The target is a Swt1-like HEPN domain-containing protein from Bacteroidota, possibly just one domain of it.

Target sequence: MMKLKFDDFCKASEIAFQKKKIDAAVLIIWYHQKVSNRNSISINEINNYFKQAHLPEYNKFRLSEHLRLDKRITKGENGNYKLNRAILEVLDQKFNHLFEDETKIQLQISLENTPFLENTDIENAHKMAELYLIIFCFENSARHFILKIFSSNFGEDWWNIIKNTDFKKKVEERMSREQKLKWICQRGTSPLFYLDWSDLLKIIRKYENLFTPFIADLKFIELRFEELERVRNIIAHNGIIPDKNDINRLILYFQDWCKQLKKLSI

Starting minibinder sequence: SSERLSDEEVDQIAEGFLEMAREADAAGEELTEEEVDARVDEARRLVGKGNAERALAVAAFRAGNRPNFRPFRKALARLIDS

Structure prediction before any mutation:
């Protein structure tokens, strides 16, 4: 559950630019009803919000009179005030988007106007996006698990302790290429972010005796990673939608992976 | 060829690696990489590469930040890469 800070609401609602003080109070009542455990607000609390917004305090007598007379406002419990349903619905429609997760990306373009798309490409894109969520979580869960095992066995300096491996050369080459292209963001903070699905499988196989204390049937997991390579590559490279059996296999293998590793996550 | 050892057998070998590091720490001495590699090579010969790797991994987890275990961490990396 995401809580909206009052300062952010003040900016979005333009509370400082409301023509009437009662209009600012209505916005404050709405905010309070949305973020607190209480469904109503007192006169003193309203004025505390005016102070937080750096607005002149509302004369308590005038505020009380204006709250009683305004049709948008009804009495709550204990002499407190709340908004009626009509204005709640209007303000909900106007401002509820402010409670969305800040990490969400809002798409403001029309995909339907993309030239040269086939009839089902947009529908398939949505399906692929859902499958990509699984791949993203699965692959990064594996990277973090490998990092944990390497740190535990080789210490914080594990990258310098492991020597002359094919995956180390591959990472260094990929990092070097990104440094030459200074306008491109780095992929991540760990060398493991420079490895793909097949590389992660090779690491698990090469270092398998470091993983077996934590995974009862590591050979079975290795086989599953191998079986999923084609499906992962199709999803990662925007190919044709995988068939139903491949999708079901991906979901099942991800669920089993999570079940086996949950005891290690803290 | 080497048979996969039980967890208890691996634990005994791991404790041997840890005891070597503890004894050096108590004596105020630093283990050389040559001394550690000799001990790891002995374990590899007696129980096989895979079991030696398992024992070193258990020991590494138990060693924490122990200074005289650092050569064993390097030996583990060399053993796996060999």

All structures and binding changes here are computed predictions, not laboratory measurements.

## Binder position 53

Under E53→R, the interface with the target is predicted to become much weaker. The binder's E53, on helix 3, hydrogen-bonds to the target's N209 and rests against it. Arginine is longer, reverses the charge and cannot accept a hydrogen bond with its side chain, any of which might disturb that pairing. The variant has no reliable pose to check, and the starting design remains the incumbent.

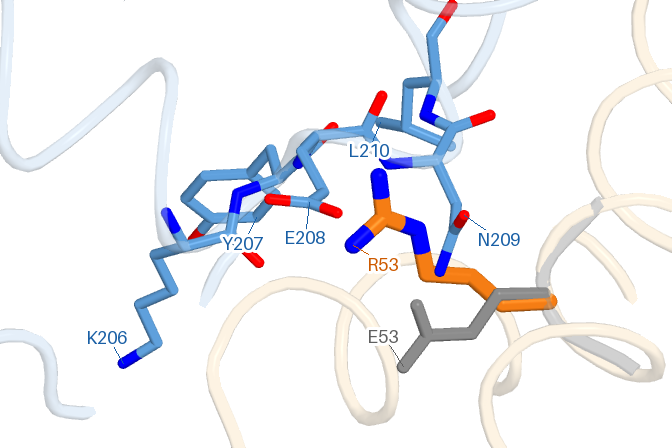
E53→R overlaid on the earlier pose near target N209 and L210, with the old side chain gray, the new one orange and target residues blue. Here and below, any dashes link polar atoms that lie close in one sampled model; the text follows the consensus of the predictions, so the two can differ.

## Binder position 57

For this binder, A57→V is predicted to hinder binding severely. Alanine's methyl group, also on helix 3, sits against the target's L210. Valine keeps the nonpolar chemistry but adds a branch, and the model can no longer place the binder with confidence. Space here is probably tight, so alanine stays.

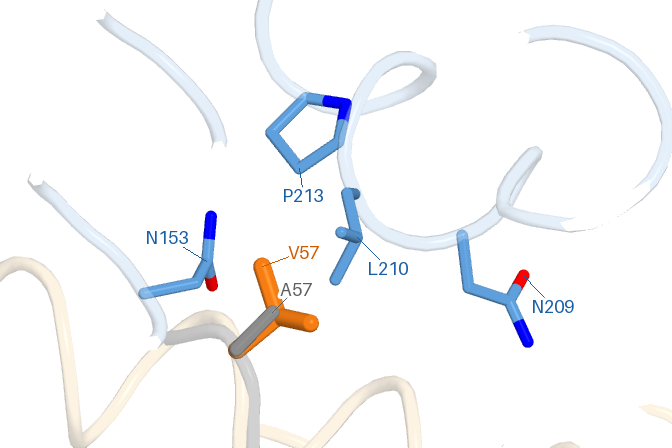
A57→V beside target N153, N209, L210 and P213.

## Binder positions 50, 60 and 61

The binder is altered by G50→H, A60→I and F61→L. Its predicted grip is thereby loosened.

On helix 3, H50 hydrogen-bonds to the target's N209, which glycine only grazed. I60 meets target N153 as alanine did, and L61 settles against target S152 and F214, where phenylalanine merely brushed S152. These added contacts don't explain the decline, and none of the replacements is kept.

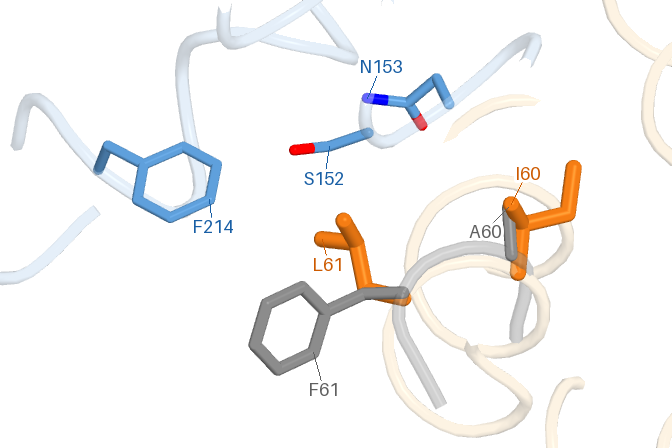
F61→L and A60→I with target S152, N153 and F214.

## Binder positions 70 and 77

Helix 4 receives R70→H and A77→N. The computed outcome for binding is a decline.

In the incumbent, R70 forms a salt bridge with the target's D157, while A77 lies against target F154 and I161. Histidine is shorter than arginine and mostly uncharged, and asparagine brings a polar amide to a greasy patch. Either could be costly, but the variant's pose is uncertain. Both are dropped.

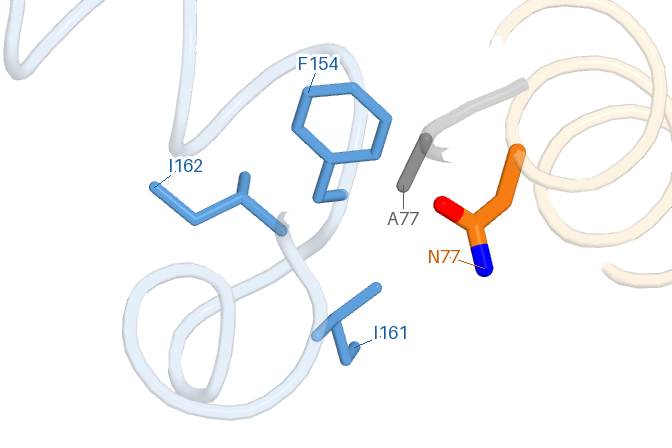
A77→N near target F154, I161 and I162.

## Binder positions 20, 53 and 76

Upon M20→I, E53→M and L76→Y, the complex is predicted to form far less readily, and the incumbent stands.

M20, on helix 1, has no lasting contact with the target. Methionine at 53 gives up the carboxylate that hydrogen-bonds to target N209. Tyrosine puts a large ring where L76, on helix 4, fits among target N153, F154 and L210. Lost bonding and crowding are both plausible, though no dependable pose emerges.

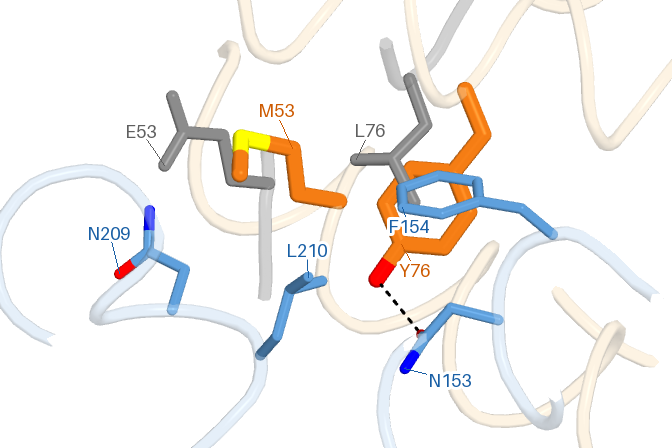
L76→Y and E53→M with target N153, F154, N209 and L210.

## Binder positions 80 and 81

Under I80→R and D81→G, the modelled interface becomes weaker, so neither is retained.

On helix 4, I80 nestles against the target's K206, Y207 and L210, and D81 forms a salt bridge with that same lysine. The variant puts a positive charge near the lysine, removes its acidic partner and adds glycine, which tends to destabilize helices. With the binder's placement unresolved, these remain possible causes.

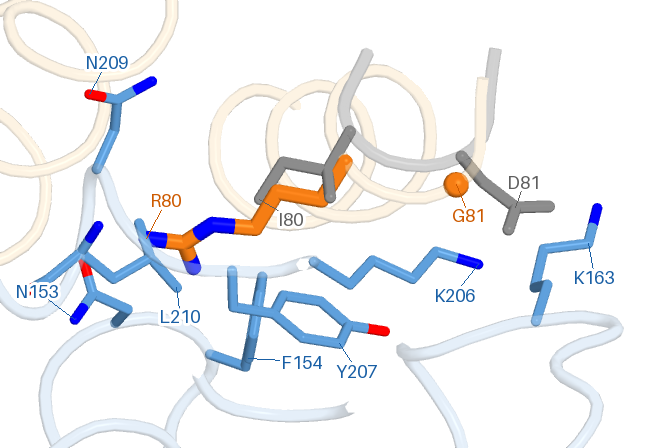
I80→R and D81→G overlaid on the earlier pose near target K206, Y207 and L210.

## Binder positions 4, 57 and 60

For this binder, R4→M, A57→N and A60→R together are expected to hinder binding greatly.

R4, in a loop, only skims the target's N209 and T212. The alanines sit closer, A57 against target L210 and A60 against N153. Enlarging both may hold helix 3 away from the surface, in keeping with the valine result at 57. No convincing pose is found, and the starting design is still the incumbent.

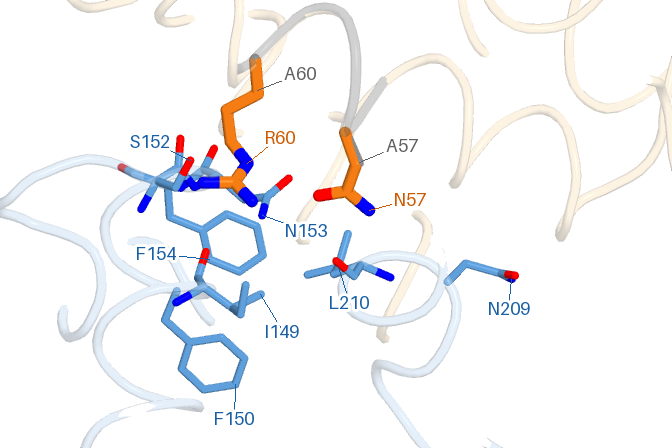
A60→R and A57→N overlaid on the earlier pose near target S152, N153 and L210.

## Binder positions 61 and 73

The binder is altered by F61→W and R73→H. Its predicted grip is thereby tightened greatly, and this variant becomes the incumbent.

Where phenylalanine hardly reached the target's S152, tryptophan spreads across target K148, I149 and F214, and its backbone hydrogen-bonds to S152. On helix 4, R73 leaned on target F154 and bonded to the backbone of S152 and N153. The more compact H73 lies against N153, F154 and G155, bonding to the backbone of F154 and G155.

Elsewhere, binder V58 reaches target P213, the backbone of A60 bonds to S152, and I80 trades K206 for F154. The salt bridges from binder R70 and D81 disappear. Better nonpolar packing seems to outweigh them, though neither replacement can be credited alone.

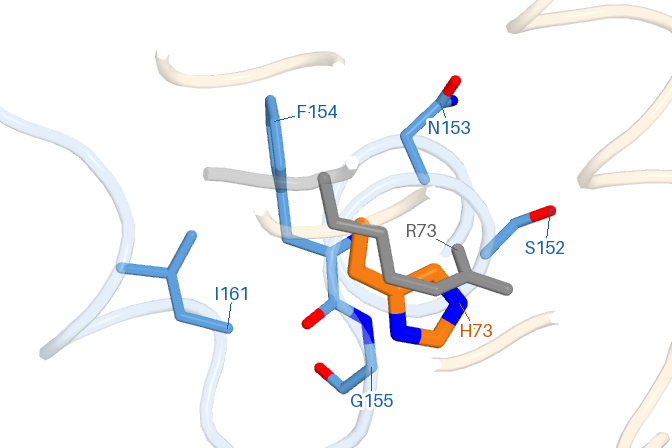
R73→H with target S152, N153, F154 and G155.

## Binder positions 60 and 76

The new incumbent receives A60→E and L76→Y. The predicted outcome for binding is a steep decline.

Both binder positions touch the target's N153, and L76 also meets F154 and L210. Adding a charged side chain and a bulky ring may overfill this shared space. The variant lacks a trustworthy pose and is set aside.

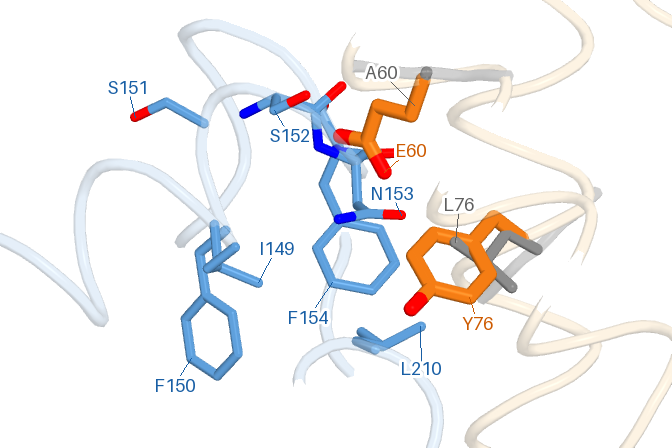
L76→Y and A60→E overlaid on the earlier pose near target S152, N153, F154 and L210.

## Binder positions 4, 57 and 58

Upon R4→K, A57→L and V58→L, the modelled complex forms much less readily, and the incumbent is unchanged.

Lysine preserves the charge at the peripheral position 4. The leucines add bulk where binder A57 meets target L210 and binder V58 meets target P213. Crowding at 57 would fit the earlier variants, but the pose is too uncertain to confirm it.

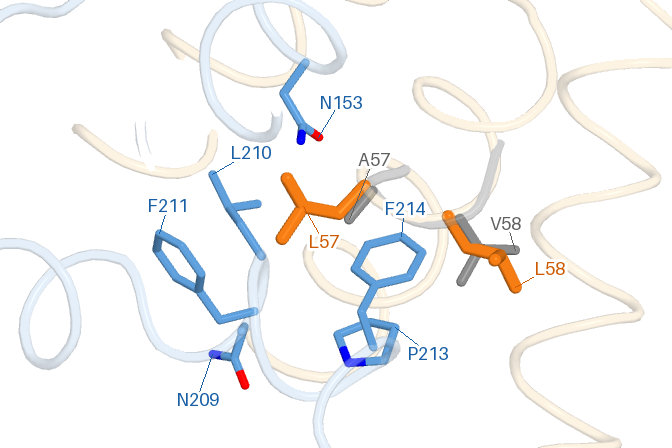
A57→L and V58→L overlaid on the earlier pose near target L210, P213 and F214.

## Binder position 77

Under A77→H, the interface is predicted to become weaker. Histidine still touches the target's I161, bonds to its backbone and reaches K163, but gives up alanine's contact with F154.

Binder E53, R54 and H73 pick up contacts with target N209, P213 and S152, respectively, while the backbones of binder A60 and W61 lose their bonds to S152. As asparagine also hinted, a larger polar residue may sit poorly beside target F154. Alanine stays.

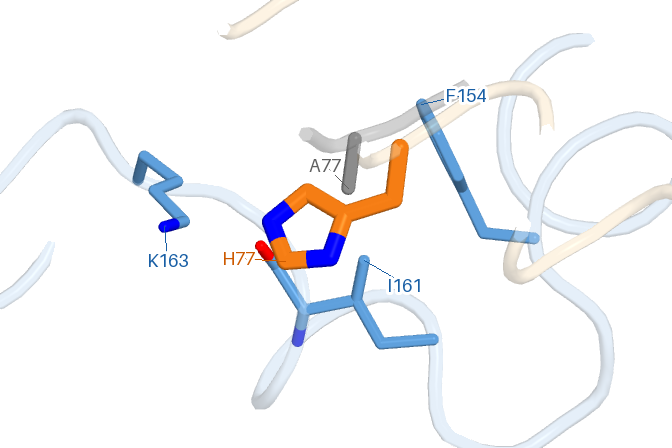
A77→H with target F154, I161 and K163.

## Binder positions 54, 57 and 73

For this binder, R54→V, A57→Q and H73→V are predicted to hinder binding sharply.

Valine at 54 shortens a helix 3 side chain that rests on target N209, and glutamine enlarges the alanine facing L210. Valine at 73 cannot make histidine's side-chain hydrogen bonds to the target backbone. Without a credible pose the effects cannot be separated, and the incumbent holds.

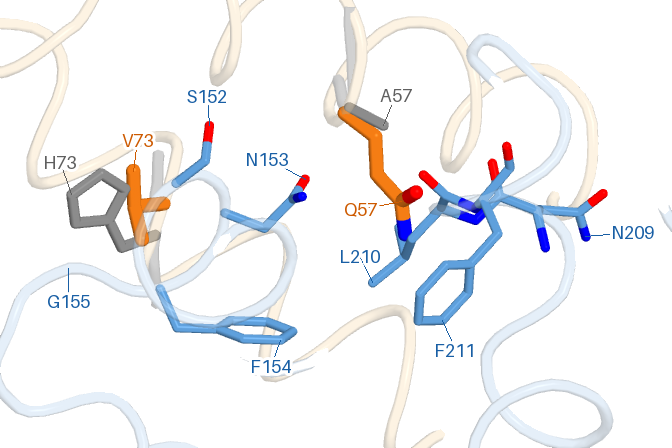
A57→Q and H73→V overlaid on the earlier pose near target N153, F154, G155 and L210.

## Binder positions 4, 23 and 30

The binder is altered by R4→Y, E23→R and E30→R. Its computed grip is thereby tightened, and all three carry forward in a new incumbent.

Y4 only brushes the target's T212, where arginine brushed N209 as well. Position 23, on helix 1, and position 30, in a loop, make no sustained target contact before or after. The contacts don't explain this gain, though the binder's more positive charge might contribute.

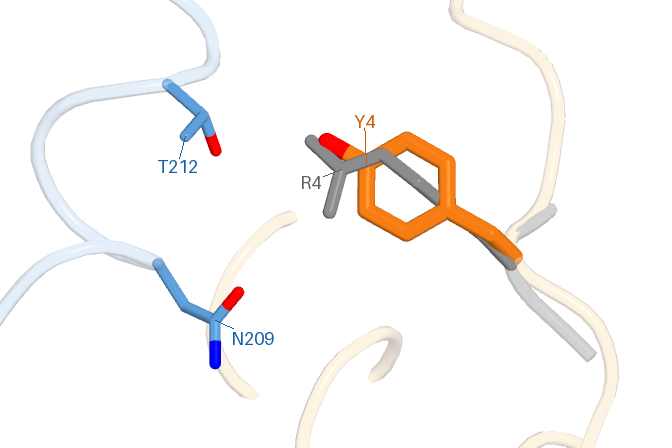
R4→Y near target N209 and T212.

## Binder positions 73 and 76

Helix 4 receives H73→L and L76→M. The expected outcome for binding is a large decline, and both are discarded.

M76 retains leucine's contacts with target N153, F154 and L210. L73, however, touches only N153, losing histidine's packing against F154 and its bond to the G155 backbone. Binder A60 and W61 also lose their backbone bonds to target S152. Position 73 is the likelier cause, although methionine is not tested alone.

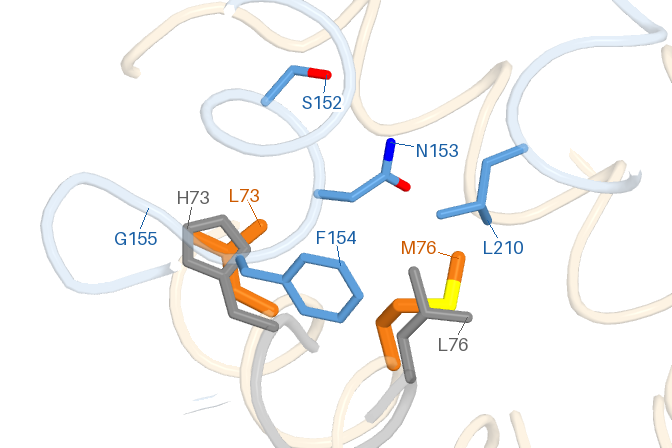
H73→L and L76→M with target N153, F154, G155 and L210.

## Binder position 76

Upon L76→I, the complex is predicted to form more readily, and the replacement is kept.

Isoleucine holds on to target N153 and F154 but lets go of L210. Binder A60 now rests against target S152, while the backbone bonds from A60 and W61 to S152 vanish, so those bonds appear dispensable. Isoleucine branches nearer the backbone than leucine and may let the helices settle more snugly, though the contacts alone don't establish this.

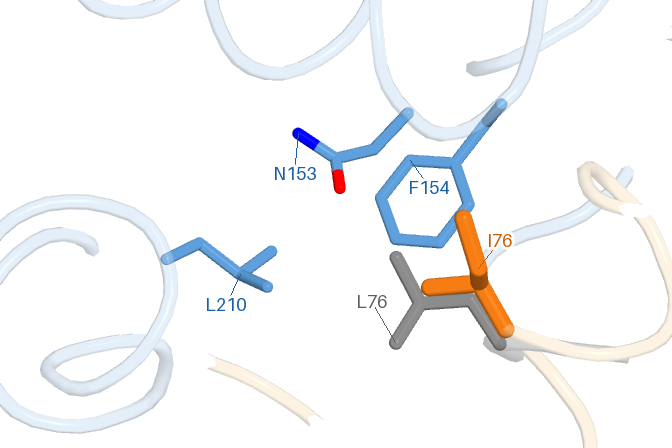
L76→I with target N153, F154 and L210.

## What the target wants

The best design overall carries R4→Y, E23→R, E30→R, F61→W, R73→H and L76→I. It has a confidently modelled interface and is predicted to bind far better than the starting design.

Final sequence: SSEYLSDEEVDQIAEGFLEMARRADAAGERLTEEEVDARVDEARRLVGKGNAERALAVAAWRAGNRPNFRPFHKAIARLIDS

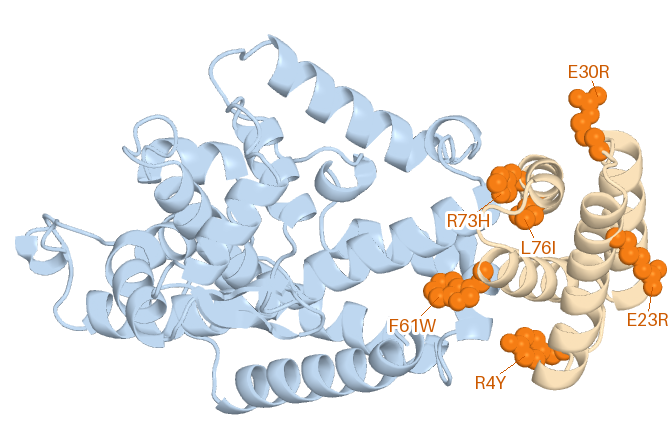
The final complex, with the target pale blue, the binder pale orange and side chains that differ from the start as orange spheres.

The predictions favor a close, largely nonpolar fit from binder helices 3 and 4. On helix 3, that means glutamate at 53 bonding to target N209, small alanines at 57 and 60, and R54 and V58 against target P213. Tryptophan at 61 covers target K148, I149 and F214, and is favored together with histidine at 73, which lies along target N153 to G155. Helix 4 also surrounds target F154 with the nonpolar I76, A77 and I80, the last reaching Y207 and L210.

The predictions disfavor arginine at 53, extra bulk at 57 and histidine at 77. On the weaker evidence of combined replacements, they also argue against large residues at 60, aliphatic ones at 73, tyrosine at 76 and arginine at 80. Throughout, fit appears to matter more than added hydrogen bonds or the original salt bridges.